# Reading substitutions in a minibinder against yeast STT4

The target is the PIK helical domain of STT4, a phosphatidylinositol 4-kinase from Saccharomyces cerevisiae. The site spans several helices and their connecting loops, mixing hydrophobic side chains with polar and charged ones.

Target sequence: KIEGADSNELTSDIVEATFAKDPTLAINLLQRCYSKKAEDVLVGLVAKHALMCVGSPSALDLFIKGSHLSSKKDLHATLYWAPVSPLKSINLFLPEWQGNSFILQFSIYSLESQDVNLAFFYVPQIVQCLRYDKTGYVERLILDTAKISVLFSHQIIWNMLANCYKDDEGIQEDEIKPTLDRIRER

Starting minibinder, 94 residues: MVEFEFYGERYVAIYDEEREEVSLYKIVDGERRLIGIFDPEDFILEVYHDGELVDIADLSSKERDFIIEDPELLDIAWDTADALFKALRLIARQ

Co-folded model of the target and the binder:
């Protein structure tokens, strides 16, 4: 229904009604008319109805917030999810998701769904993610991509060497060097 | 049953209803060779190489999945895990 307009544009009732018709539309509305209350409603709806949302890459962030990815049901839903953008995939390597094999493998699946040449744009970000690579999935991504692209392997090696030099302060060098040594052997 | 290619190799994944497990095979010289058994209830992956169990990983765990120190066997374990996730997504999308 039509109301006074300005400050009520994305109420809980509107979010719920829109979600019932088209979850993707409701999520897109949140991006355009953000409110914390609307986000909280959508987080709950996506968590409860995850399988209705798996076709929407944009819903993944909301699902992750609401589920905390602590249950087998939540982990299982990631197997159905549509691939996300390269930038969003790389953000899944951030520390809060390290240790979650399903999320990390989903990130790799999403990156592999893209043109391999797009990975070259994100080499510095991928190398920085090694600092948080608890499960070895970032290292695995680097090694696998280096096997199929000599250019990628050269760019990765050069970036890792630059970070070892910048890390004369010590600590970060140890986290990257084992992966660098394995790449050089290959 | 799903069949697929992954990094130039062919794989077959089969769900065994009696055991409630997914068996993952790599096709080598026209033969199915068992490389993994996955329990979807507990999210446990057993990795096999040359007929022997080489590691067990809890894929729902936030700790490192494999503890193998031999680089060649570790690569095999990761290849198995990657192929498993590919198979699971194909099964889920049937």
């Amino acid at each position: 229904k039509i109301e006074g307009a300005d400050s009520n544009e994305l109420t809980s009732d509107i979010v719920e009604a829109t979600f019932a018709k088209d979850p993707t539309l409701a999520i897109n509305l949140l991006q355009r008319c953000y409110s914390k209350k609307a986000e909280d409603v959508l987080v709950g709806l996506v968590a409860k109805h995850a399988l209705m949302c798996v076709g929407s890459p944009s819903a993944l962030d909301l699902f992750i917030k609401g589920s905390h990815l602590s249950s087998k049901k939540d982990l299982h839903a990631t197997l159905y999810w549509a691939p996300v953008s390269p930038l969003k995939s790389i953000n899944l390597f951030l520390p809060e998701w390290q240790g979650n094999s399903f999320i990390l493998q989903f990130s790799i699946y999403s990156l592999e769904s893209q043109d391999v040449n797009l990975a070259f744009f994100y080499v510095p970000q991928i190398v920085q993610c090694l600092r948080y690579d608890k499960t070895g999935y970032v290292e695995r991504l680097i090694l696998d991509t280096a096997k199929i692209s000599v250019l990628f392997s050269h760019q990765i090696i050069w970036n890792m060497l630059a970070n070892c030099y910048k890390d004369d302060e010590g600590i970060q060098e140890d986290e990257i060097k084992p992966t660098l040594d394995r790449i050089r052997e290959r | 049953m799903v069949e697929f290619e992954f990094y130039g190799e062919r794989y077959v994944a089969i769900y065994d209803e009696e055991r409630e497990e997914v068996s993952l095979y790599k096709i080598v010289d026209g033969e199915r060779r068992l490389i993994g058994i996955f329990d979807p209830e507990d999210f446990i992956l057993e990795v096999y190489h040359d007929g022997e169990l080489v590691d067990i990983a809890d894929l729902s765990s936030k700790e490192r999945d494999f503890i193998i120190e031999d680089p060649e066997l570790l690569d095999i374990a990761w290849d198995t895990a990657d192929a498993l996730f590919k198979a699971l997504r194909l099964i889920a999308r049937q």

All structures and binding effects here are computed, and none is measured in a laboratory. Each step modifies the parent, meaning the best design so far. The starting design has no reliably predicted position on the target.

## Step 1: p.Phe6Tyr/p.Asp82Thr

Problem: What follows from p.Phe6Tyr/p.Asp82Thr, in the binder's first strand and its helix?

Solution: The pair is predicted to be beneficial and becomes the parent. The binder now settles into place, with Tyr6 hydrogen-bonding to target Glu112 and Thr82 to target Gln105. Both new hydroxyls suit these polar partners, but their contributions cannot be separated.

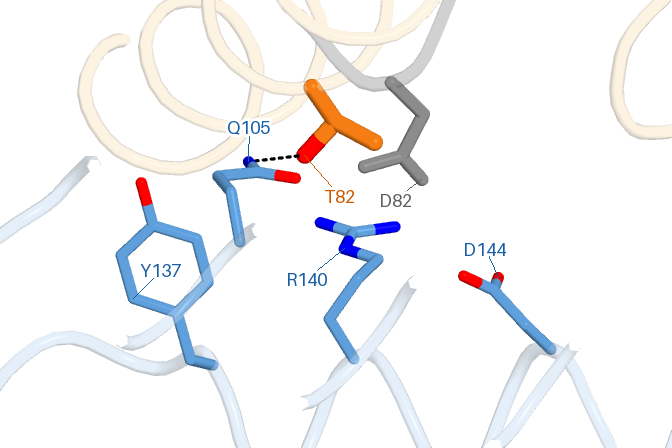
Binder p.Asp82Thr, old side chain gray and new orange, with target Gln105, Tyr137, Arg140 and Asp144 in blue. The close-ups each come from a single predicted structure, whose polar contacts are dashed; a bond that most other predictions lack is treated as absent in the text.

## Step 2: p.Tyr6Asn/p.Phe43Trp

Problem: How does the binder fare when p.Tyr6Asn/p.Phe43Trp shrinks one strand residue and enlarges another?

Solution: The combination is predicted to be deleterious, so the parent stays. Asn6 only grazes target Glu112, probably being too short for the hydrogen bond. Trp43 keeps phenylalanine's contacts with target Lys72 and Phe102 but trades Leu75 for His76. Either substitution could be responsible.

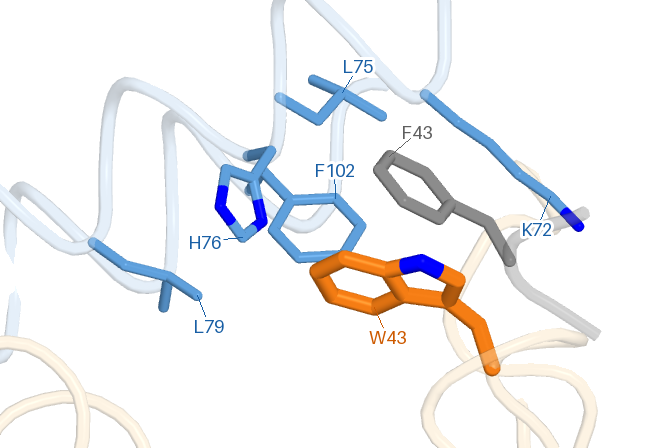
Binder p.Phe43Trp with target Lys72, Leu75, His76, Leu79 and Phe102.

## Step 3: p.Lys62Trp

Problem: What does a large aromatic group, introduced by p.Lys62Trp, do in a binder loop?

Solution: It is predicted to be neutral and is not kept. Lysine skims target His68, Gly99 and Asn100, whereas tryptophan lies against all three plus Ser67, Gln98 and Ile103. Losses elsewhere, including the salt bridge from binder Lys86 to target Glu112, may offset this broader contact.

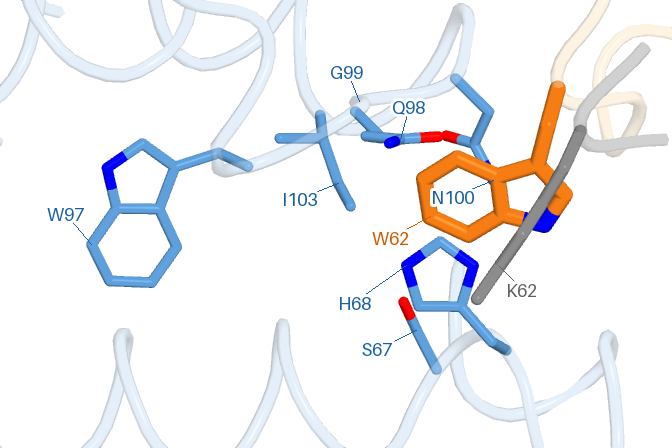
Binder p.Lys62Trp with target Ser67, His68, Gln98, Gly99, Asn100 and Ile103.

## Step 4: p.Asp42Trp/p.Phe43Thr

Problem: What happens when p.Asp42Trp/p.Phe43Thr moves aromatic bulk from a binder strand into the adjoining loop?

Solution: This is predicted to be strongly deleterious, and the parent stands. In the parent, the Asp42 backbone hydrogen-bonds to target Lys72, and Phe43 nestles against target Lys72, Leu75 and Phe102. The variant cannot be placed with confidence. Losing the phenyl ring is a plausible cause, though the added tryptophan may also interfere.

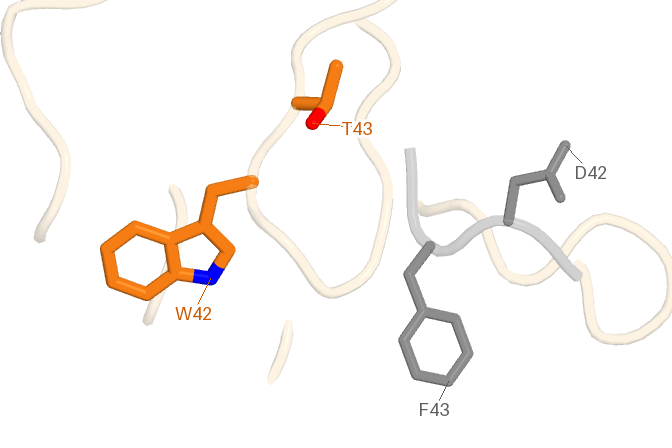
Binder p.Asp42Trp/p.Phe43Thr, with the parent laid onto the new pose.

## Step 5: p.Arg64Pro

Problem: How does a binder loop respond to p.Arg64Pro?

Solution: Proline is predicted to be beneficial and is carried forward. Arginine only brushes target Lys134 and Thr135, while proline rests against Thr135. Its ring may steady the loop, and removing a positive charge near the target lysine may also help. Elsewhere, the binder's Pro40 backbone gains a hydrogen bond to target His76, and binder Tyr6 loses its bond to target Glu112.

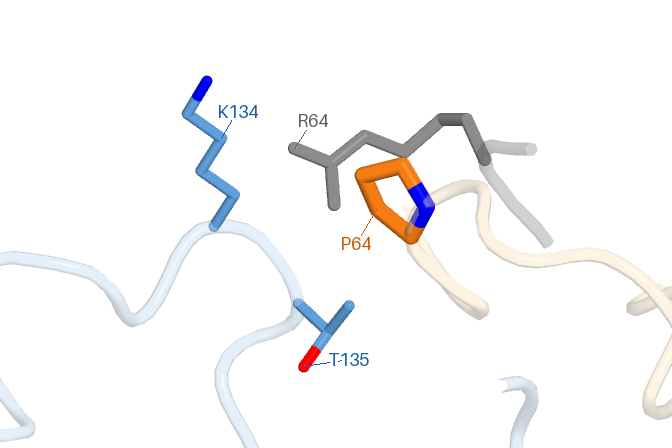
Binder p.Arg64Pro with target Lys134 and Thr135.

## Step 6: p.Phe43Ser/p.Ser60Tyr

Problem: What is the effect of p.Phe43Ser/p.Ser60Tyr, which removes a ring from a binder strand and adds one to a loop?

Solution: The pair is predicted to be strongly deleterious and is dropped. Ser43 hydrogen-bonds to target His76 and still touches Phe102, but loses phenylalanine's packing against Lys72 and His76. Tyr60 lies along target Ser70, Ser71, Lys72 and Leu75, giving up serine's hydrogen bonds to Lys72 and Asn100. This again suggests that binder position 43 needs its ring, although neither test isolates it.

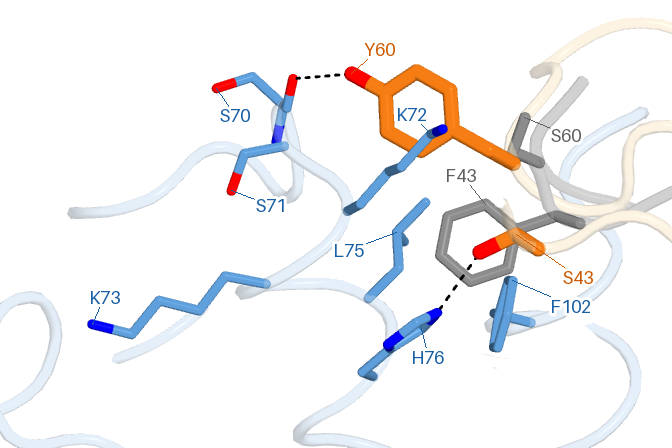
Binder p.Phe43Ser/p.Ser60Tyr with target Ser70, Ser71, Lys72, Leu75, His76 and Phe102.

## Step 7: p.Arg93Asp

Problem: What does the charge reversal p.Arg93Asp do at the end of the binder's helix?

Solution: It is predicted to be deleterious, so arginine remains. Arg93 hydrogen-bonds to the target backbone at Leu79, Tyr80 and Trp81, and also to target Tyr109. Aspartate makes no lasting contact, probably because it is short and cannot donate hydrogen bonds to backbone carbonyls.

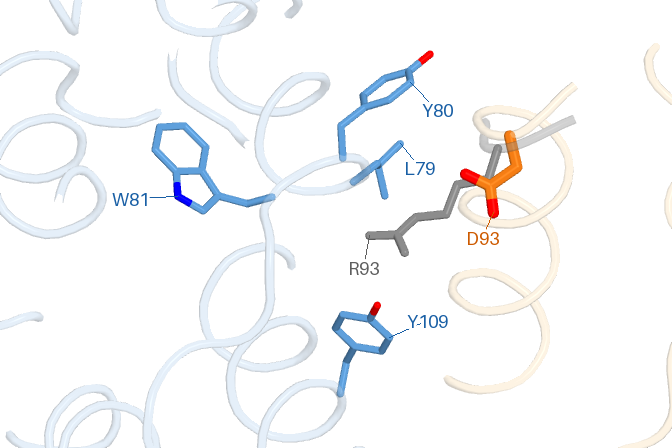
Binder p.Arg93Asp with target Leu79, Tyr80, Trp81 and Tyr109.

## Step 8: p.Phe38Met

Problem: With p.Phe38Met, how does a flexible side chain compare with a ring in the binder's fourth strand?

Solution: Methionine is predicted to be deleterious and is set aside. Phe38 only grazes target Phe102, and Met38 has no stable partner. That small difference hardly explains the result. The ring may support nearby binder structure, since the backbone bonds from binder Pro40 to target His76 and from binder Leu59 to target Ser101 also disappear.

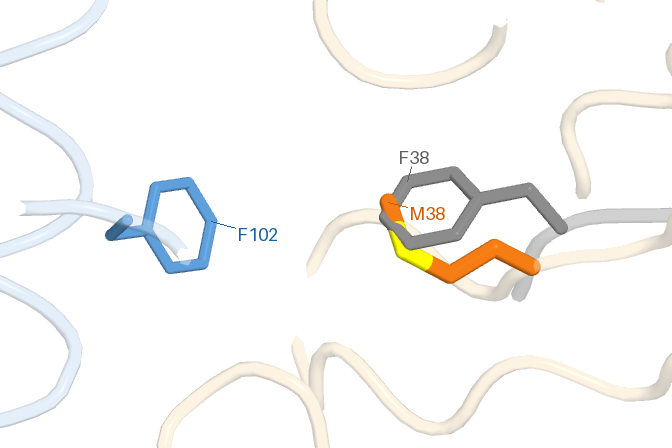
Binder p.Phe38Met with target Phe102.

## Step 9: p.Ser61Asn/p.Arg93Ile

Problem: What comes of p.Ser61Asn/p.Arg93Ile, which places an amide in a binder loop and a hydrophobic group on the helix?

Solution: Together they are predicted to be strongly deleterious, and neither is kept. No dependable binding arrangement emerges. The parent's Ser61 scarcely reaches target Asn100 and Ser101, whereas its Arg93 makes hydrogen bonds that an isoleucine side chain cannot. Step 7 makes the arginine's loss a likely contributor, but Asn61 may add to the cost.

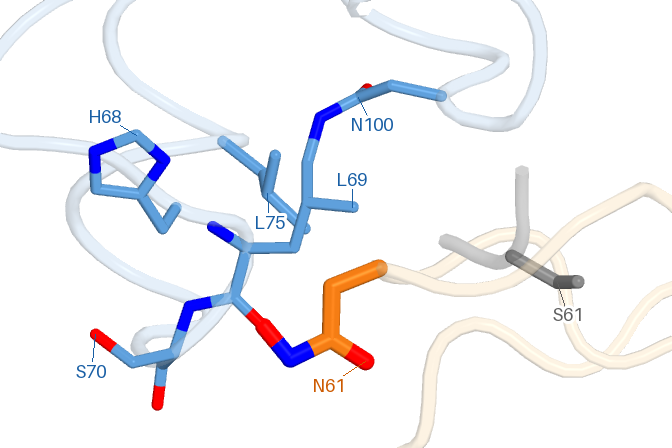
Binder p.Ser61Asn with target His68, Leu69, Ser70, Leu75 and Asn100.

## Step 10: p.Phe4Tyr/p.Glu41Asp

Problem: How do the conservative substitutions p.Phe4Tyr/p.Glu41Asp, in a binder strand and loop, affect the design?

Solution: They are predicted to be deleterious, leaving the parent in place. Neither residue at position 4 holds a target contact. Glu41 has none either, and Asp41 merely brushes target Lys72. These local contacts do not explain the decline, though binder Pro40 and Leu59 again lose their backbone bonds to the target.

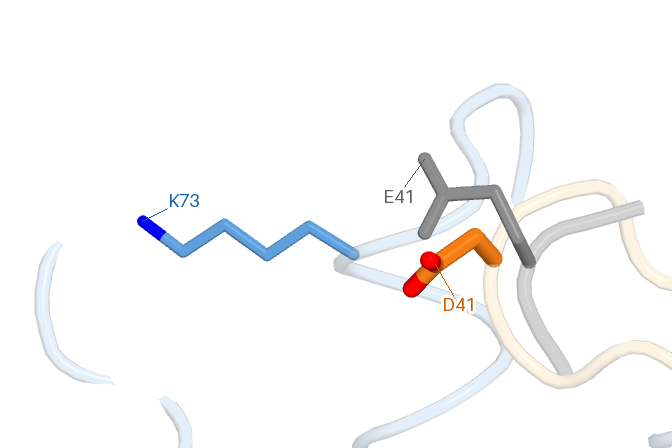
Binder p.Glu41Asp with target Lys73.

## Step 11: p.Asp65Leu

Problem: What happens when p.Asp65Leu makes an acidic binder loop residue hydrophobic?

Solution: The exchange is predicted to be neutral, and aspartate stays. Asp65 hydrogen-bonds to target Ser101 and Tyr137. Leucine instead leans on Tyr137 and forms a backbone-to-backbone hydrogen bond with target Thr135. One set of interactions appears to compensate for the other.

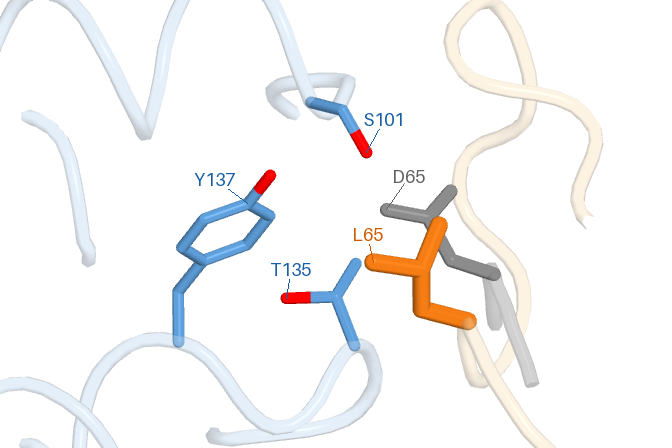
Binder p.Asp65Leu with target Ser101, Thr135 and Tyr137.

## Step 12: p.Phe38Tyr/p.Asp79Glu

Problem: What results from p.Phe38Tyr/p.Asp79Glu, which adds a hydroxyl on a binder strand and lengthens an acid on the helix?

Solution: The pair is predicted to be slightly beneficial and becomes the parent. Where Phe38 grazes target Phe102, Tyr38 hydrogen-bonds to target His76, which loses its bond to binder Pro40. Binder Tyr6 and Tyr7 also gain hydrogen bonds to target Glu112. Position 79 has no persistent contact before or after, so Tyr38 is the likelier contributor, though it is not tested alone.

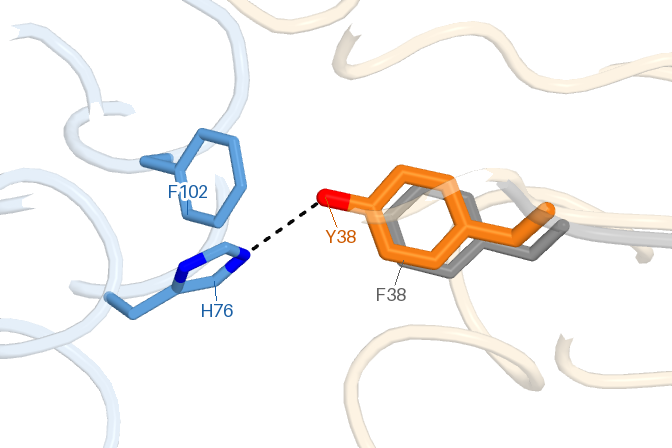
Binder p.Phe38Tyr with target His76 and Phe102.

## Step 13: p.Leu88Phe

Problem: How does extra hydrophobic bulk from p.Leu88Phe affect the binder's helix contacts?

Solution: The substitution is predicted to be deleterious and is not retained. Both side chains sit against target Leu79, so the ring finds no new partner. Meanwhile, binder Tyr6 and Tyr7 lose their hydrogen bonds to target Glu112, suggesting that the bulk shifts how the binder sits.

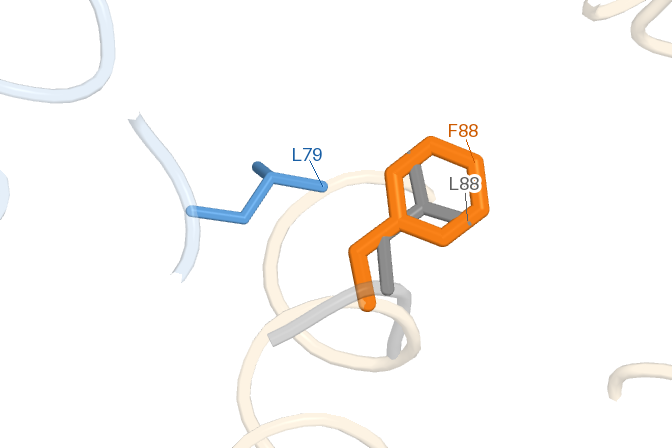
Binder p.Leu88Phe with target Leu79.

## Step 14: p.Arg89Met

Problem: What if p.Arg89Met removes a charge from the binder's helix but keeps a long side chain?

Solution: This is predicted to be neutral, and the parent is unchanged. Methionine presses against target Leu79 and Tyr109 just as arginine does, suggesting that the chain's packing matters more here than its charge.

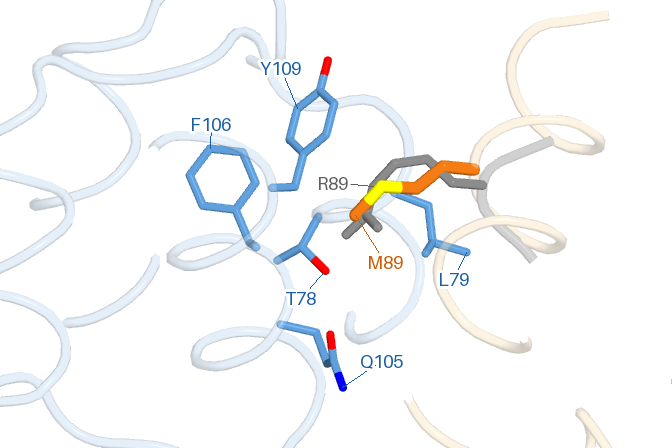
Binder p.Arg89Met with target Thr78, Leu79, Gln105, Phe106 and Tyr109.

## The resulting design

The best design is the one from step 12, carrying p.Phe6Tyr/p.Phe38Tyr/p.Arg64Pro/p.Asp79Glu/p.Asp82Thr. It is predicted to be far better than the start, with moderate confidence in its modelled interface.

Final sequence: MVEFEYYGERYVAIYDEEREEVSLYKIVDGERRLIGIYDPEDFILEVYHDGELVDIADLSSKEPDFIIEDPELLDIAWETATALFKALRLIARQ

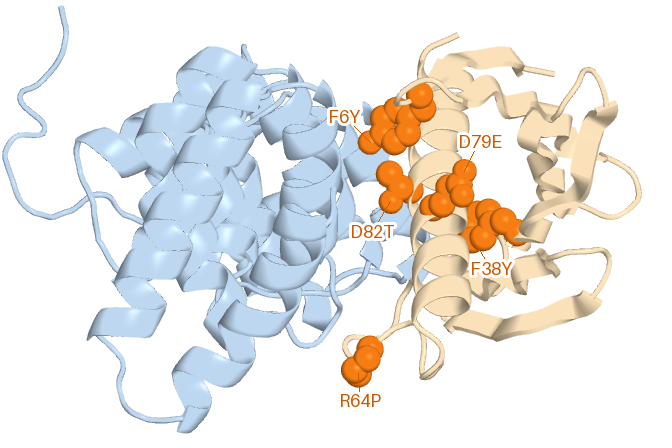
The whole complex, target pale blue and binder pale orange, with side chains that differ from the start as orange spheres.

## What this target wants from a binder

Along the binder's helix, the predictions favor a long hydrogen-bond donor at position 93, reaching the backbone of target Leu79 and Tyr80. They also favor leucine over phenylalanine at 88, a long packing side chain at 89 and probably a small hydroxyl at 82 for target Gln105. Binder Asp75 pairs with target Arg140, and binder Trp78 and Phe85 supply aromatic packing, though these three are never varied.

On the binder's strands, the favored arrangement has phenylalanine at 43 against target Lys72, Leu75, His76 and Phe102, with tyrosines at 6 and 38 reaching target Glu112 and His76. Much of this evidence comes from paired substitutions. In the binder's loops, proline is preferred to arginine at 64, while 62 and 65 accept hydrophobic replacements without predicted gain.

The predictions argue against small polar residues at 43, methionine at 38, and acidic or probably hydrophobic residues at 93. Added contact area alone does not ensure better predicted binding.